# A nanobody against a Paenibacillus BrnT family toxin

Target, a BrnT family toxin from Paenibacillus: MFDDEEDLFIWDDHNIDHIARHGVLPDEAEEAFWDEDRLPFHAHSGHRGIIGATDEGRRLVVIFVKKEGNRIRVITARNAEADEKKLYNKRRSSR

Starting nanobody (VHH), numbered sequentially along the chain: EVQLVESGGGLVQPGGSLTLSCAASGSSSIIRTMAWYRQAPGKKRELVAGISKRERPYYMDSVKGRFTISRDNAKNSVYLQMNSLRAEDTAVYYCTAATSNGAYDDIENYWGQGTLVTVSS

Here is the predicted structure of the unmutated complex.
Amino acid sequence: MFDDEEDLFIWDDHNIDHIARHGVLPDEAEEAFWDEDRLPFHAHSGHRGIIGATDEGRRLVVIFVKKEGNRIRVITARNAEADEKKLYNKRRSSR
Amino acid sequence: EVQLVESGGGLVQPGGSLTLSCAASGSSSIIRTMAWYRQAPGKKRELVAGISKRERPYYMDSVKGRFTISRDNAKNSVYLQMNSLRAEDTAVYYCTAATSNGAYDDIENYWGQGTLVTVSS
């Protein structure tokens, strides 16, 4: 799959640098976003979020906003914390 | 624990080239993401390039076409080939790595001590 400006995700220097500070790169954030078992939530700021696993099992929290054309801009992506991982695991086991 | 050791910094004339290397040591950790940051005097530390475990590179606009990041997963090493160097590339360059502890996905981020690159006539 290709990541150009016709893709769903909007990446620029700012958001790439931001998530890299958490040790996350765009391909990992995208993998977590497409996790079929992702746990969606609304962040306190009103932005949308998900808890999802990468292909290698890393659990991430990805916060994003929707843009025109059903594109999304990632605001931040970071490692899920212990209680967030518990929520993710509990939802999976109840399905 | 993971230690990151950078090498390859030095003094170079504008238009010149340098290759930075960074080796990660620490026997029990899985190295996932590696990246290079730089910090010029009086400026914030900024990302230069990152590379995923799958070897997909990401570059900041200021270095695209001039710098190439690569990694050797067998050696847990990352490299930065810097071509067409400019005065504004002068900075301390830091290697970074995101690592995990075996099967549990506790991620820790490590930083090297830095290597100085000076681009000056």

Every structure and binding outcome described here is a computational prediction rather than a measurement.

## CDR3 and CDR2 near target G23 and E56

N109D likely makes the nanobody a far looser binder than the starting design. In CDR3, N109 only grazes target R21, H22 and G23, and with aspartate there the complex cannot be modelled reliably. The two side chains are nearly the same size, which suggests that the cost comes from the negative charge or the missing hydrogen bond donor.

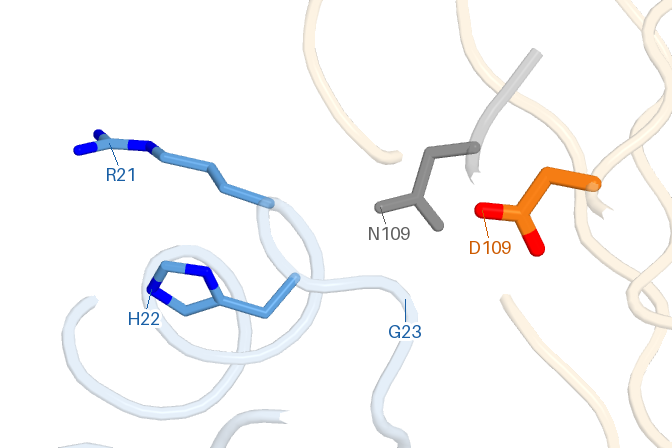
N109D near target R21, H22 and G23, with the old side chain in gray, the new one in orange and target residues in blue. These views use one predicted model apiece and draw its polar contacts as dashes; a bond that most other predictions lack is treated as absent in the text.

Carrying K53Y, the modelled complex appears far more stable than the starting one. The CDR2 lysine hardly reaches target E56, whereas tyrosine rests against target E28 and E56 and hydrogen bonds to E31. Although lysine looks like the natural partner for this acidic patch, a broad ring with a hydroxyl seems to fit it better. This mutant becomes the current lead.

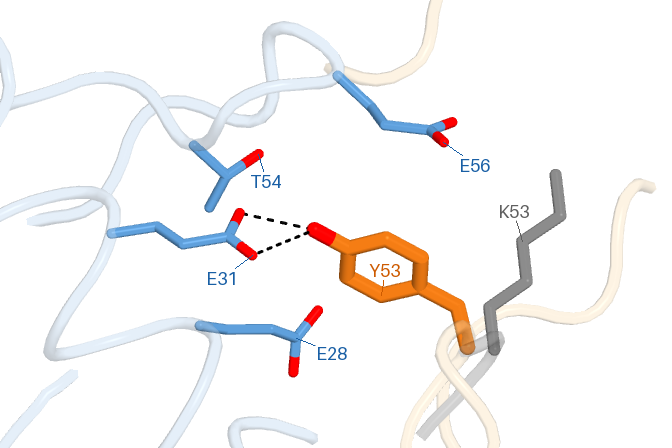
K53Y with target E28, E31, T54 and E56.

Following Y53R, the complex is predicted to be much less stable than the current lead. Arginine removes the ring and hydroxyl that engage the three target glutamates, and no dependable binding mode emerges. Opposite charge alone is apparently not enough here, so Y53 stays.

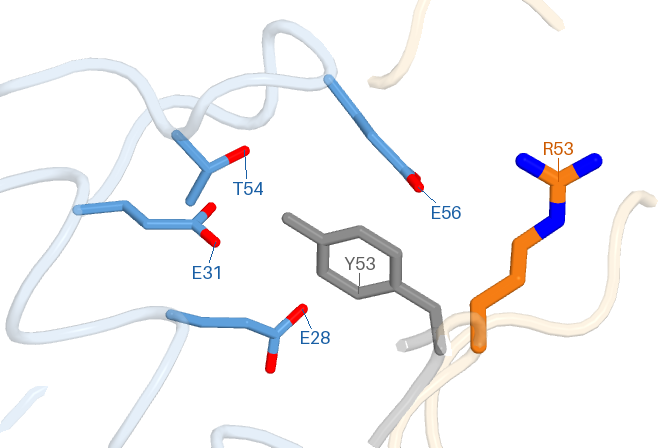
Y53R with target E28, E31, T54 and E56.

With N109Q, the binder is expected to hold the target about as firmly as the current lead does. Where asparagine brushes target H22 and G23, the longer glutamine hydrogen bonds to the G23 backbone, and binder Y104 also settles against target G57. These additions bring no clear benefit, and N109 is kept.

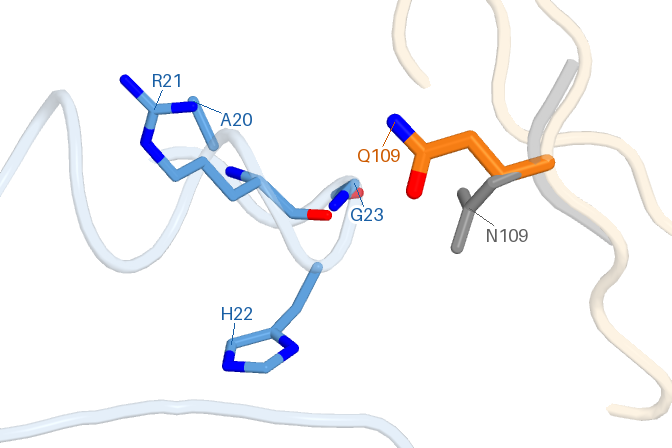
N109Q beside target A20, R21, H22 and G23.

I107Y likely makes the nanobody a tighter binder than the current lead. In CDR3, isoleucine lies against the target strand residues R58 and N79, while tyrosine contacts only R58. Elsewhere, binder T33 loses its hydrogen bond and packing with target G23, and binder D105 loses its salt bridge to target K85. An aromatic ring can pair well with arginine, but the contacts, which mostly show losses, do not explain the gain. The current lead is now K53Y/I107Y.

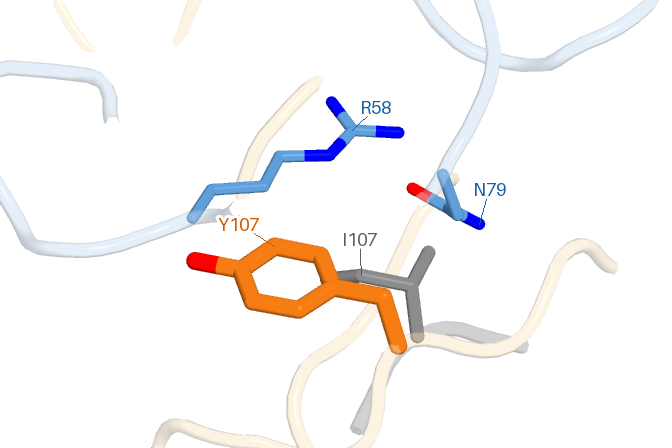
I107Y beside target R58 and N79.

## CDR1 and CDR2 around target L25 and the acidic patch

Carrying Y58R, the complex appears in prediction far less stable than the current lead. In CDR2, Y58 covers target L25, P26 and D27, where a loop runs into a helix, and hydrogen bonds to the D27 backbone. The arginine mutant has no trustworthy placement on the target. A flexible, charged side chain is probably a poor partner for the nonpolar leucine and proline.

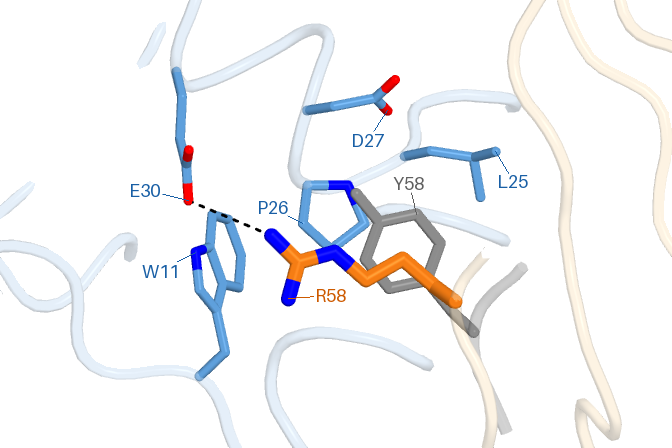
Y58R with target W11, L25, P26, D27 and E30.

Following T33N, the complex is computed to be about equally stable. The CDR1 threonine touches target L25 and hydrogen bonds to E28. Asparagine does both and also bonds to the backbone of target G23. Recovering that bond makes no evident difference, so the current lead retains T33.

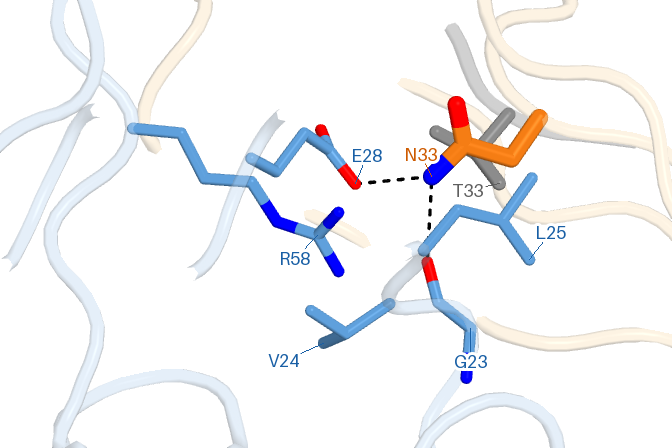
T33N among target G23, V24, L25, E28 and R58.

With Y53R, this time in the presence of Y107, the binder is predicted to hold the target far less firmly than the current lead. Tyrosine here lies against target E28, E31 and E56 and keeps its hydrogen bond to E31. Arginine again yields no reliable complex, so the change in CDR3 does not appear to lessen the need for Y53.

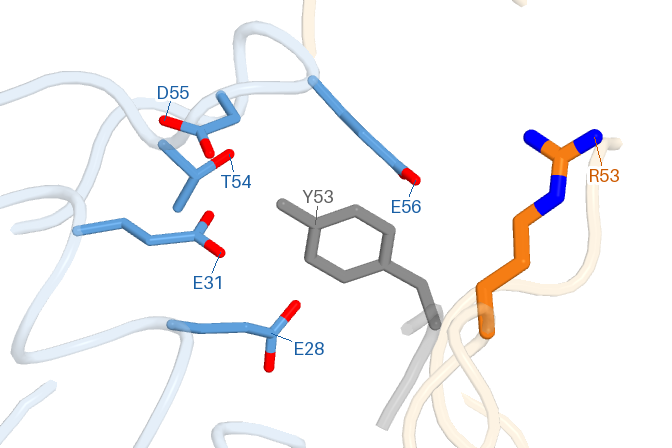
Y53R with target E28, E31, T54, D55 and E56.

S52T likely makes the nanobody a much looser binder than the current lead. The CDR2 serine sits against target L25 and hydrogen bonds to D27, but the threonine mutant cannot be placed with any certainty. Threonine keeps the hydroxyl and adds a methyl group, which may crowd the site or turn the hydroxyl away from its partner.

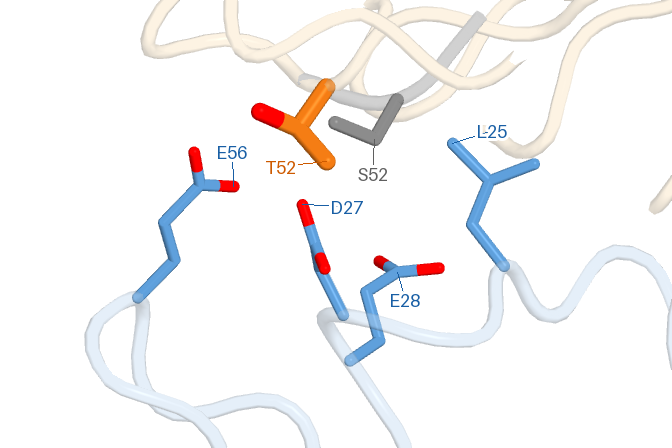
S52T near target L25, D27, E28 and E56.

Carrying Y53H, the modelled complex appears less stable than the current lead. Histidine touches and hydrogen bonds to target E56 but gives up tyrosine's contacts with E28 and E31. Binder D105 gains packing and a backbone hydrogen bond with target R59, plus a salt bridge to target K85, without making up the difference. The smaller ring presumably spans too little of the acidic patch.

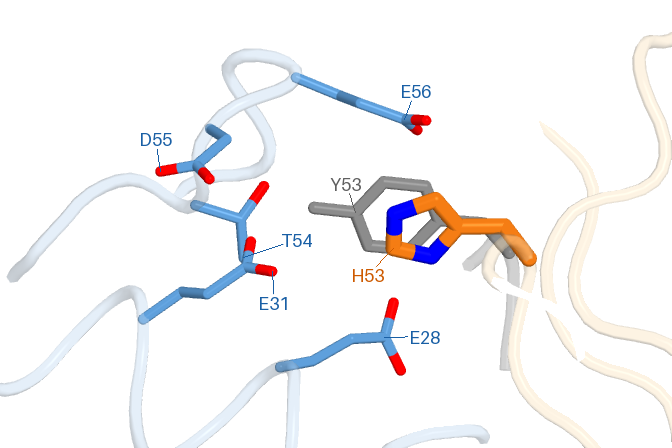
Y53H with target E28, E31, T54, D55 and E56.

Following Y58V, the complex is expected to be less stable than the current lead. Valine still meets target L25 and also reaches I16, but the contacts with P26 and D27 disappear, including the backbone hydrogen bond. New packing of binder R54 on target E31 and a salt bridge from binder D106 to target K85 do not compensate. Together with Y58R, this suggests that a nonpolar side chain does only part of tyrosine's job.

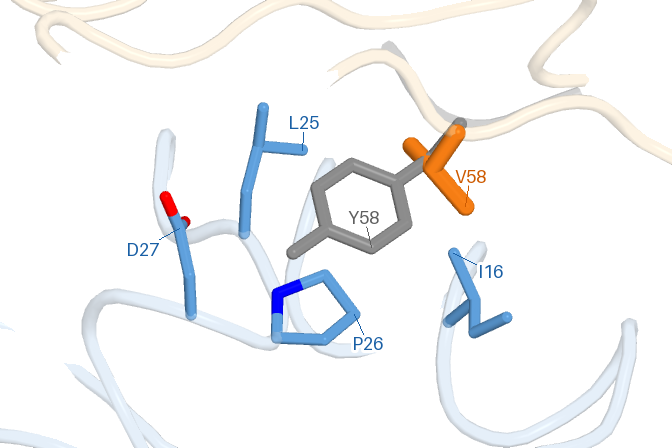
Y58V beside target I16, L25, P26 and D27.

## CDR3 beside target H22

With N109D, now in the K53Y/I107Y background, the binder is predicted to hold the target far less firmly. In the current lead, N109 hydrogen bonds to the backbone of target H22 at the end of a helix, whereas aspartate only skims H22 and G23. Helix C-termini expose carbonyl oxygens, which a charged aspartate cannot donate to and may be repelled by. Such repulsion could also explain the earlier N109D result, when there is no bond to lose.

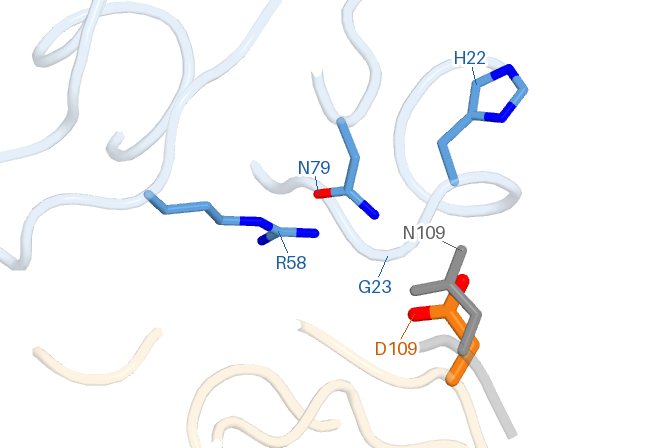
N109D with target H22, G23, R58 and N79.

N109S likely makes the nanobody a looser binder than the current lead. Serine loses the bond to target H22 and makes only marginal contact with G23, although binder D105 gains a hydrogen bond to the backbone of target R59. Serine is neutral but may be too short. Across the variants at 109, a side-chain amide seems to suit the site best.

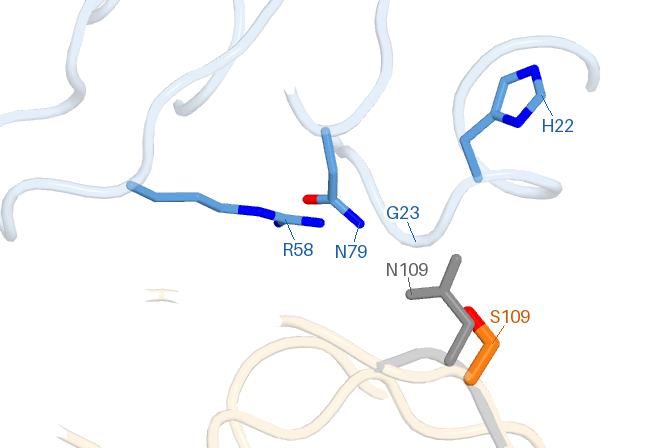
N109S with target H22, G23, R58 and N79.

## The flanks of CDR2

Carrying I51V, the modelled complex appears about as stable as the current lead. Both side chains have only glancing contact with target L25, and binder D105 picks up some packing against target K85. The methyl group that is removed seems to matter little to the interface, and I51 is retained.

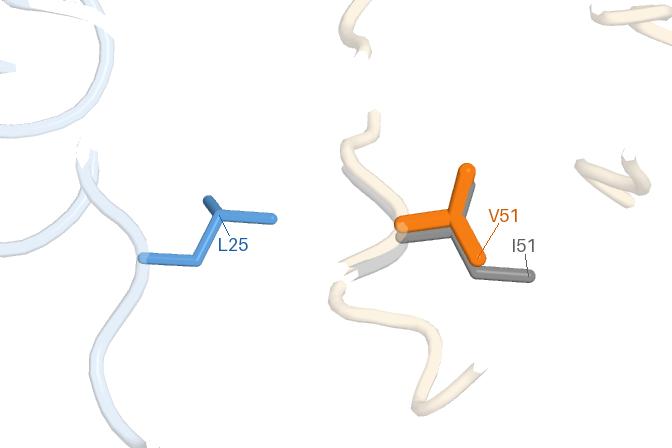
I51V near target L25.

Following G50S, the complex is computed to be far less stable than the current lead. Glycine scarcely meets target L25, yet serine leaves the binder without a credible bound position. That faint contact does not account for the result. There may be no room for a side chain, or the backbone may need glycine's flexibility.

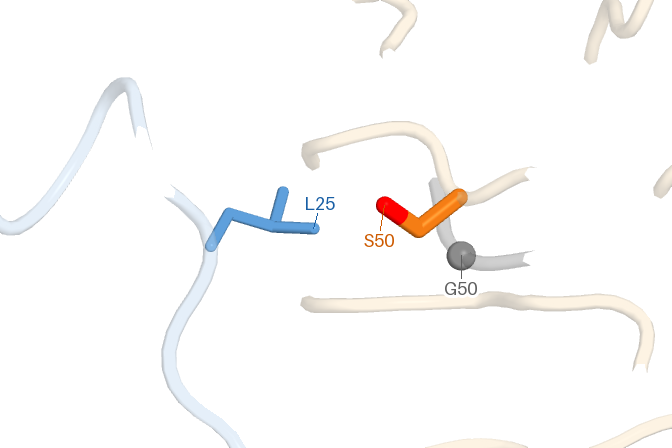
G50S near target L25.

With Y59T, the binder is expected to hold the target much less firmly than the current lead. Tyrosine only just reaches target D13, and threonine has no consistent contact with the target. So small a change in contacts leaves the large loss unexplained. One possibility is that the ring supports the shape of CDR2, including its neighbour Y58.

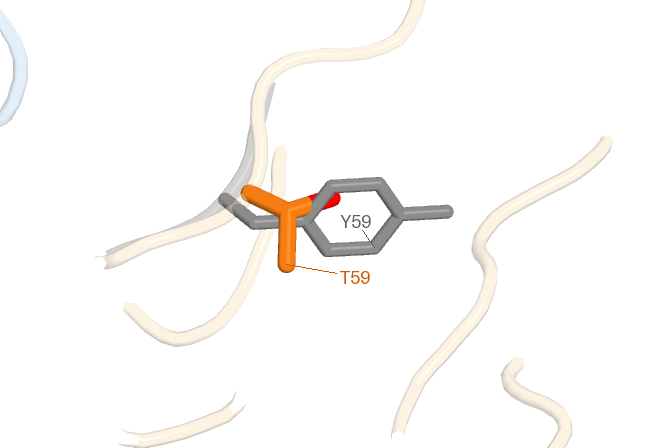
Y59T, with no target residue close enough to be drawn.

## The interface as a whole

The best design is K53Y/I107Y, which has a confidently modelled interface and is predicted to bind far better than the starting nanobody.

Its sequence: EVQLVESGGGLVQPGGSLTLSCAASGSSSIIRTMAWYRQAPGKKRELVAGISYRERPYYMDSVKGRFTISRDNAKNSVYLQMNSLRAEDTAVYYCTAATSNGAYDDYENYWGQGTLVTVSS

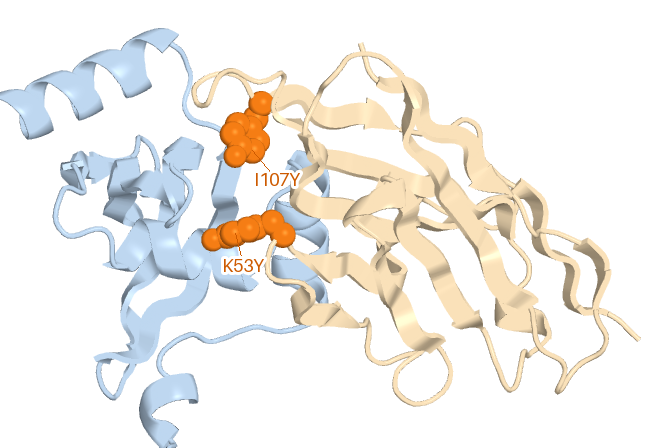
The whole final complex, with the target in pale blue, the binder in pale orange and the K53Y/I107Y side chains as orange spheres.

The predictions favor tyrosine at three binder positions: 53 across target E28, E31 and E56, 58 over target L25, P26 and D27, and 107 against target R58. They also favor small residues at binder G50 and S52, an amide at 109, and keeping Y59 despite its minimal contact. T33N, I51V and N109Q are each tolerated without a clear gain.

Several untested positions complete the modelled interface. Binder R32 forms a salt bridge with target E56, binder R54 with target E31 and D55, and binder D105 with target R59. The framework residues Y37, R45, L47, M60 and D61 line the target helix from D13 to R21.

The predictions argue against arginine at binder 53 or 58, even with acidic target residues nearby, and against aspartate or serine at 109. They also disfavor added bulk at 50 or 52 and the smaller replacements tried for Y53, Y58 and Y59. Overall, they favor aromatic side chains that fit the target's surface over simple charge matching.